Refining a nanobody against 6-carboxy-5,6,7,8-tetrahydropterin synthase

The surface this nanobody covers is made mostly of loops, with short stretches of strand beside them and a little helix. It belongs to 6-carboxy-5,6,7,8-tetrahydropterin synthase from Zetaproteobacteria. Every structure and outcome here comes from a model that predicts and rates the interface; nothing is measured.

The target sequence: MAIFELSIQTHFSAAHSLRDYPGDCARLHGHNWHVRLYVECEELDEIGLGIDYKIMKNELKAALEPWDHYNLNDVPPFDSINPSSENVARELYREMSRRLDDERIRVSRVEISETCTAKVTYRP

The starting nanobody, 119 residues long: EVQLVESGGGLVQPGGSLRLSCAASGRIDSNFILGWFRQAPGQEREFVALIFWAGGGTDYSDSAKGRFTISRDNAKNTVYLQMNSLKPEDTGVYFCAAQDLDDEDEMYWGQGTQVTVSS

Numbering runs sequentially along each chain and follows no antibody scheme. At the start, the binder's CDR2 lies against the target's S13 to A15 and H69 to N71, while CDR3, CDR1 and part of the framework meet the target's A26 to N32. Each variant is built on the best design so far, the incumbent, and compared with it.

What does an added hydroxyl do in CDR1, with F32->Y? The variant ranks about level with the starting design, which stays the incumbent. Neither ring holds a steady contact with the target, so the hydroxyl has no evident partner. A hydrogen bond appears elsewhere, from binder E104 to target H31, without moving the ranking.

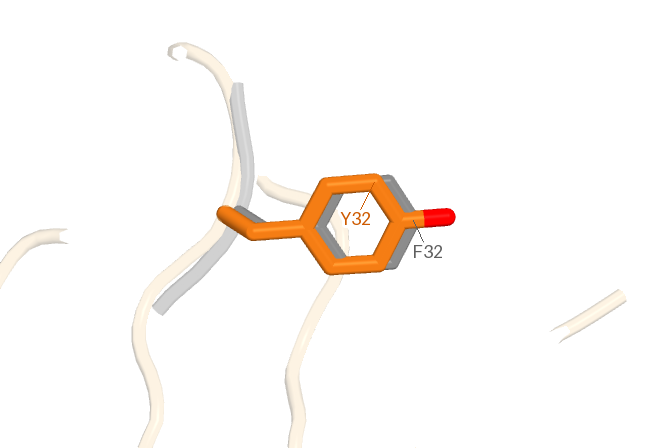
F32->Y, with the old side chain gray and the new one orange; target residues, blue in close-ups, are too distant to be drawn here. In every panel, a dashed line is a polar contact in that particular model; the text follows the consensus of the predictions, so the two can differ.

How does a polar amide fare in place of a CDR2 ring, with F52->Q? It ranks worse. Binder F52 rests against the target's S13, A14, A15, H69 and Y70, bridging a strand and a loop. With glutamine, the model cannot place the binder reliably, so there are no new contacts to read. The loss of a broad, nonpolar face is the likely cause.

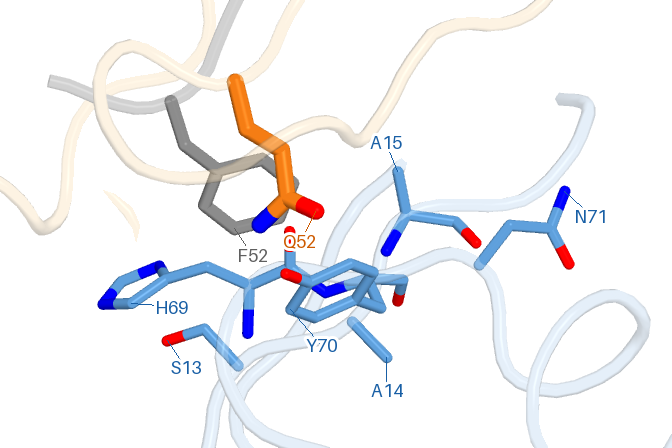
F52->Q beside target S13, A14, A15, H69, Y70 and N71.

And what about lysine there, F52->K? This also scores below the incumbent, and the predicted docking is again uncertain. Lysine has a stretch of hydrocarbon, but it is flexible and ends in a charge, so it probably cannot reproduce the flat packing of phenylalanine against target H69 and Y70.

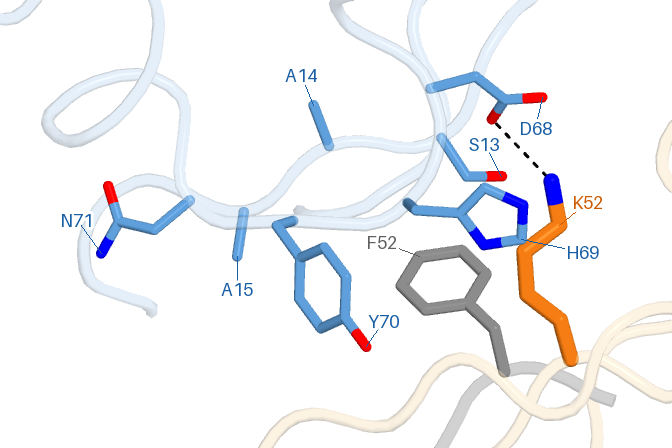
F52->K with target S13 to A15 and D68 to N71.

What comes of enlarging side chains in both CDR1 and CDR2, with L34->F/A54->Q? The pair ranks better and becomes the incumbent. Before and after, binder position 34 only grazes target L28, and position 54 only grazes target H69. The changes lie nearby: binder N31 gains hydrogen bonds to target S13 and H69. Meanwhile binder S30 and Q99 lose their bonds to target H69 and G30, respectively, and binder L101 stops packing against target N32. The loops may have settled differently, but neither mutation can be credited alone.

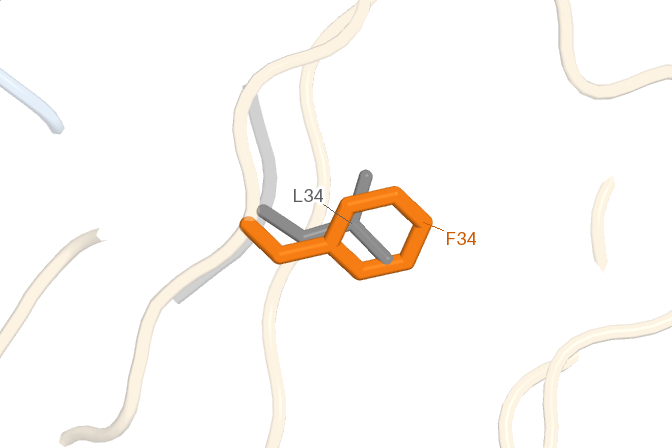
L34->F, with no target residue near enough to be drawn.

Does it matter if a CDR3 methionine turns polar, with M107->Q? The ranking hardly moves, and the incumbent stands. Glutamine lies against target R27 and L28 as methionine does, and adds a hydrogen bond to the L28 backbone. Binder F47 gains a backbone bond with target C25 but leaves L28, and binder D59 comes close to the like charge of target D74. These and other gains and losses may cancel.

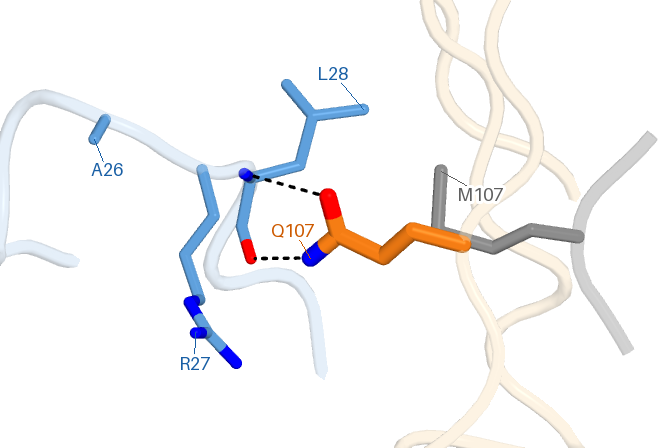
M107->Q against target A26, R27 and L28.

What if two hydrophobic residues change shape but stay hydrophobic, with F52->L/L101->I? The variant scores far below the incumbent and yields no trustworthy arrangement of the complex. In the incumbent, F52 covers its strand and loop patch, while L101 packs against target G30 and H31 and bonds through its backbone to target N32. Losing the ring fits the earlier results at position 52, but isoleucine's branch near the backbone could also disturb CDR3. The two effects cannot be separated.

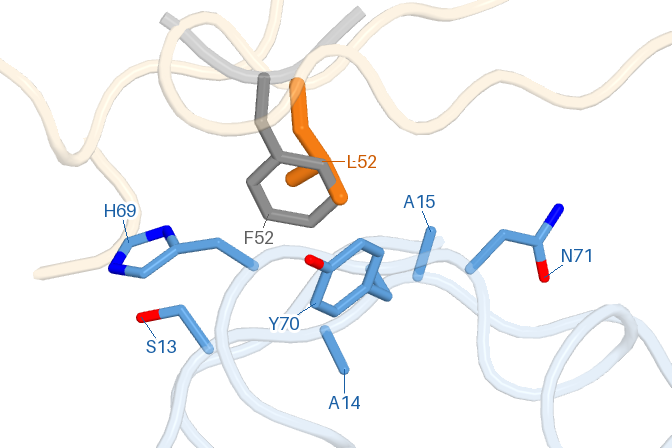
F52->L among target S13 to A15 and H69 to N71.

How does binder position 34 respond to a hydroxyl, with F34->Y? It makes no real difference to the rank, so phenylalanine stays. Either ring merely brushes target L28, which suggests that the hydroxyl is tolerated but has little to do.

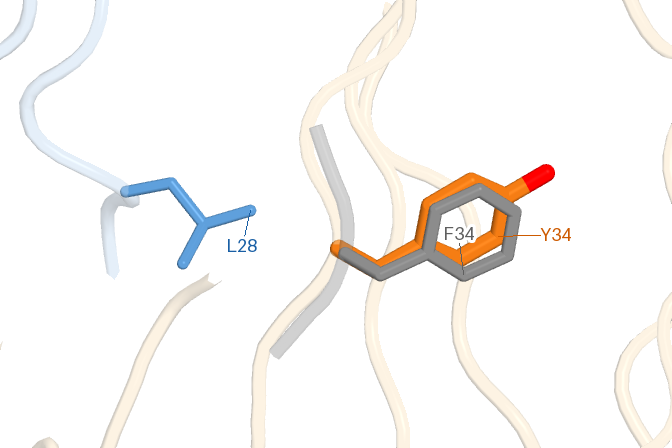
F34->Y near target L28.

What happens when the neighbouring glycine acquires a side chain, with G35->I? The variant roughly ties with the incumbent and is not kept. Isoleucine packs against target L28, which glycine scarcely reaches, but the binder shifts. Its L50 gains contact with target L28 and N71, its F37 loses target A26 and L28, and its D59 approaches target D74. New packing seems to come at the price of old.

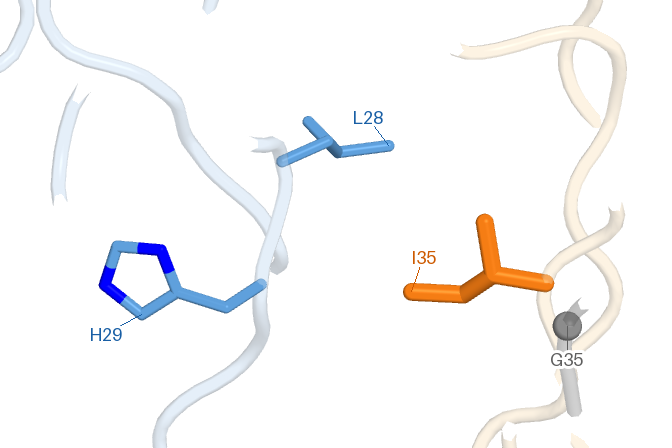
G35->I beside target L28 and H29.

What follows from trading a CDR2 acid for a small alcohol, with D59->S? This variant ranks far better and takes over as incumbent. Aspartate hydrogen-bonds to target H29 and N71. Serine gives up H29, keeps both the bond and the packing at N71, and adds a bond to target D74. A plausible reading is that a hydroxyl can donate a hydrogen bond to a carboxylate that aspartate would repel. Binder Q99 also regains its bond to the backbone of target G30, though some contacts elsewhere lapse.

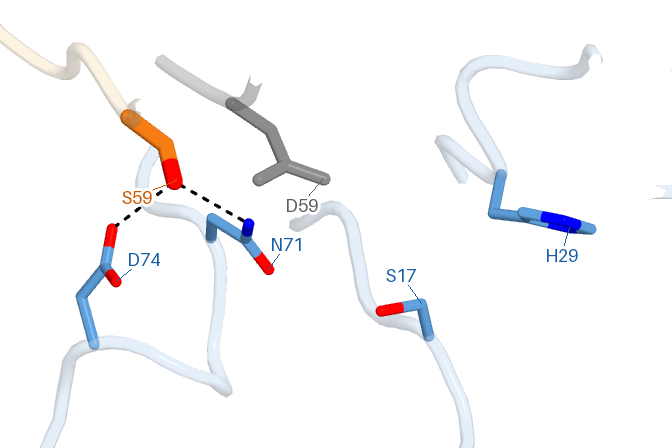
D59->S with target S17, H29, N71 and D74.

What about replacing an acid in CDR3, with D105->V? It scores below the incumbent. Aspartate makes only glancing contact with target R27, and valine has no steady partner. Binder F47 and L101 gain some packing, but binder I33 loses target L28, and binder F37 loses target A26 and L28. The cost may therefore be indirect, with the branched, nonpolar valine altering how the loop sits.

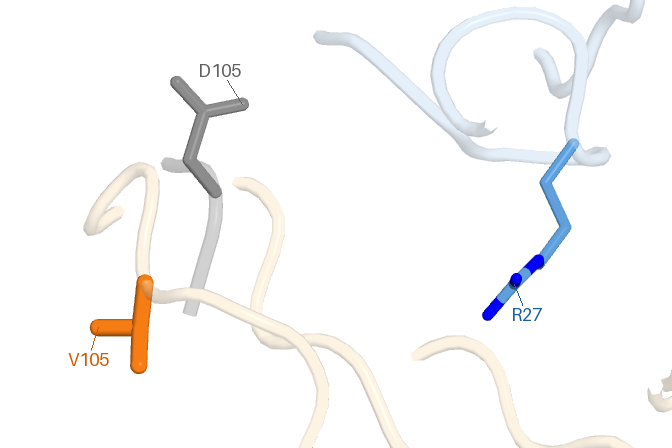
D105->V near target R27.

How does an aromatic ring do at binder position 99, with Q99->Y? The variant ranks worse. Tyrosine preserves glutamine's packing at target G30 and the hydrogen bond to its backbone, and reaches target H29 as well. However, binder N31 and L101 both lose their bonds to target N32, and binder M107 comes away from target R27. Making room for the ring probably displaces its neighbours.

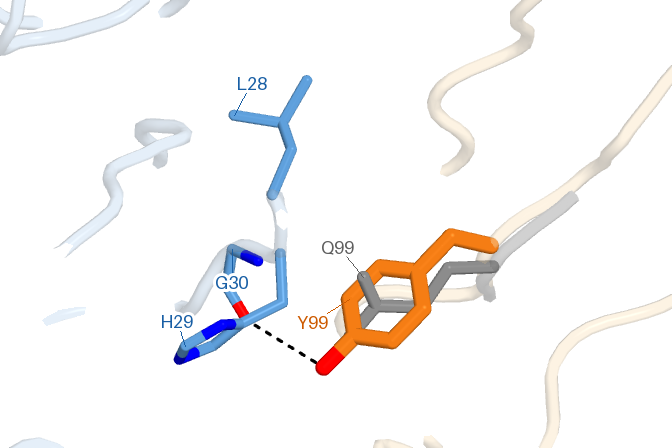
Q99->Y against target L28, H29 and G30.

And if that position takes a branched side chain while a nearby acid becomes histidine, Q99->I/D102->H? The pair scores below the incumbent. Isoleucine cannot make glutamine's hydrogen bond to target G30 and only skims L28 to G30. Histidine loses aspartate's bond to target N32, and binder N31 loses its own bond there too. Either mutation, or both, could account for the drop.

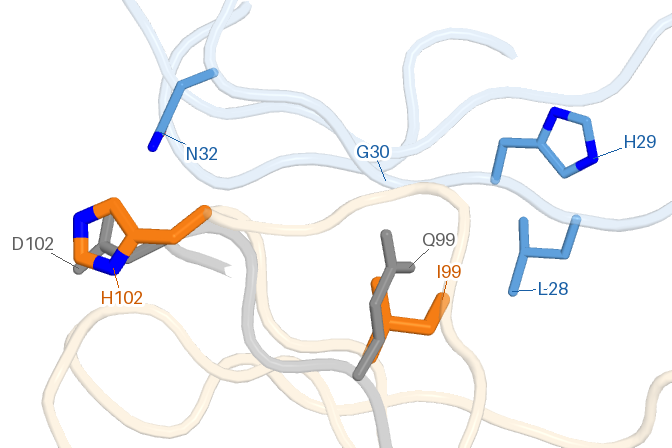
Q99->I/D102->H with target L28, H29, G30 and N32.

What does a proline in CDR2 do alongside glutamine at 107, in T58->P/M107->Q? The combination scores above the incumbent and replaces it. Position 58 stays at the fringe of target D74. Binder Q107 again keeps the packing against target R27 and L28 and bonds to the L28 backbone. In the binder's framework, R45 bonds to the backbone of target A26, F47 pairs backbone to backbone with target C25, and W109 moves from target A26 to R27. M107->Q alone makes no difference in the earlier design with D59, so the gain could reflect proline stiffening CDR2, glutamine working better alongside S59, or both.

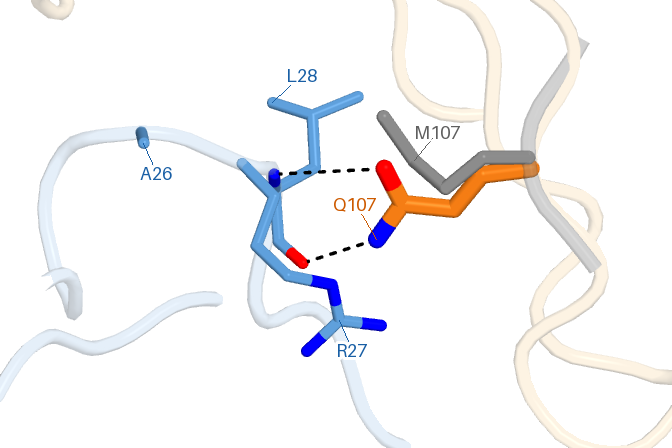
M107->Q beside target A26, R27 and L28.

What is the effect of trimming one CDR3 side chain and making another nonpolar, with Q99->A/E106->L? The result ranks worse. Binder Q99 now packs against target L28 and G30 and bonds to the G30 backbone, whereas alanine hardly reaches L28. Binder Q107 and W109 also lose their packing on target R27. Position 106 has no steady contact in either form, which points toward the lost glutamine without isolating it.

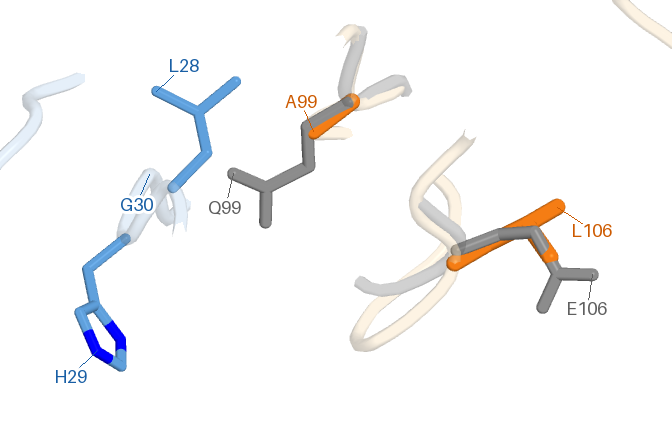
Q99->A/E106->L with target L28, H29 and G30.

Does one extra methylene in CDR1 register, with N31->Q? The variant scores about the same, and asparagine stays. Binder N31 bonds to target S13 and N32, while glutamine keeps only the bond to N32. The backbone bond from binder L101 to target N32 also goes. Those losses appear tolerable here.

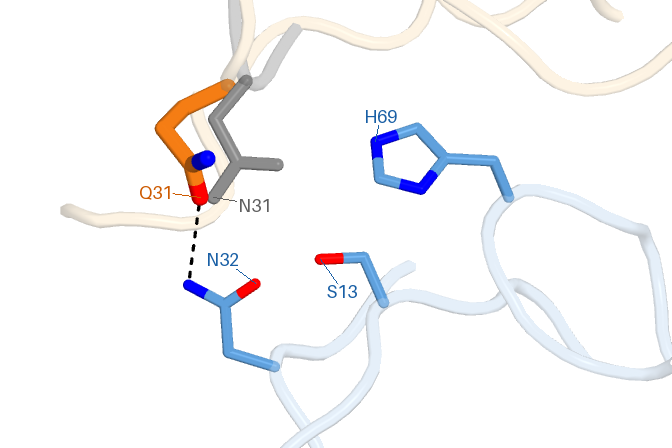
N31->Q near target S13, N32 and H69.

What about a charge at the base of CDR3, with A97->D? It ranks far worse. Alanine sits against target L28, while aspartate holds no steady contact. Binder I33 and F37 lose L28 as well, and F37 loses target R27, although binder F47 picks up L28. A carboxylate is costly to remove from water, and it likely disrupts the nonpolar cluster around that leucine.

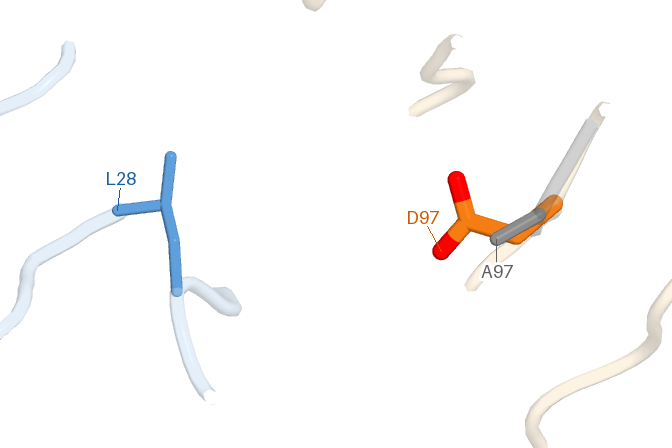
A97->D beside target L28.

What if binder position 105 has no side chain at all, with D105->G? The rank is essentially unchanged, and the incumbent remains. Neither residue has a steady contact with the target. The aspartate thus looks dispensable in this design, and the earlier drop may owe more to valine than to the lost charge, although the two variants start from different incumbents.

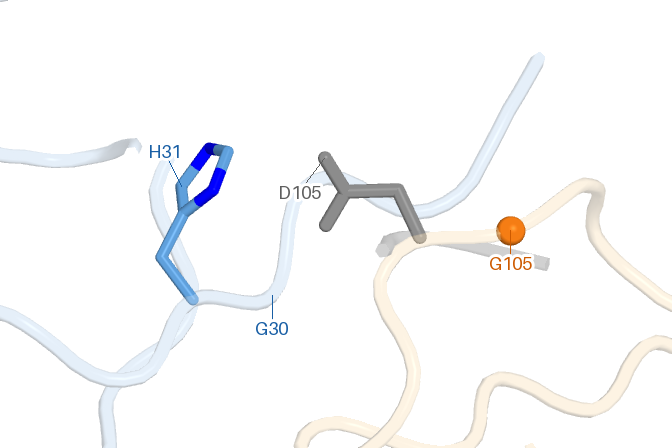
D105->G with target G30 and H31.

The best design overall carries L34->F/A54->Q/T58->P/D59->S/M107->Q. It ranks far better than the start, and its interface is predicted with confidence.

Its sequence: EVQLVESGGGLVQPGGSLRLSCAASGRIDSNFIFGWFRQAPGQEREFVALIFWQGGGPSYSDSAKGRFTISRDNAKNTVYLQMNSLKPEDTGVYFCAAQDLDDEDEQYWGQGTQVTVSS

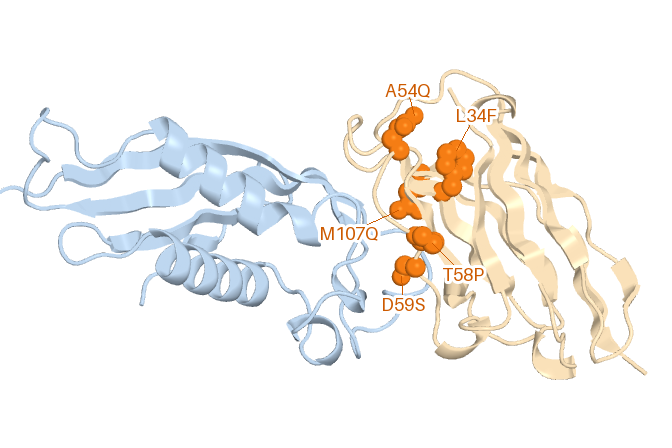
The whole final complex, with the target pale blue, the binder pale orange and the side chains that differ from the start as orange spheres.

So what does this target want from a binder? The predictions favor a largely nonpolar surround for target L28, supplied by binder I33, F37, L50 and A97. They favor phenylalanine at binder position 52, against target A14, H69 and Y70, since every variant that replaces it ranks worse. Beside target N71 and D74, they favor a small, neutral hydrogen-bond donor at binder position 59, the clearest gain traceable to a single mutation.

Along the target's C25 to N32, the modelled interface pairs packing with hydrogen bonds, many of them to the target's backbone. Binder R45, F47, Q99 and Q107 supply those, while binder N31, D102 and the L101 backbone engage target N32. Glutamine is the preferred residue among those tried at 99, and either amide serves at 31.

The predictions disfavor an acid at binder position 97 or 59, a flexible polar side chain at 52, a bulky ring at 99 and valine at 105. They also give no automatic reward for an added contact, so each one has to be weighed against what it displaces.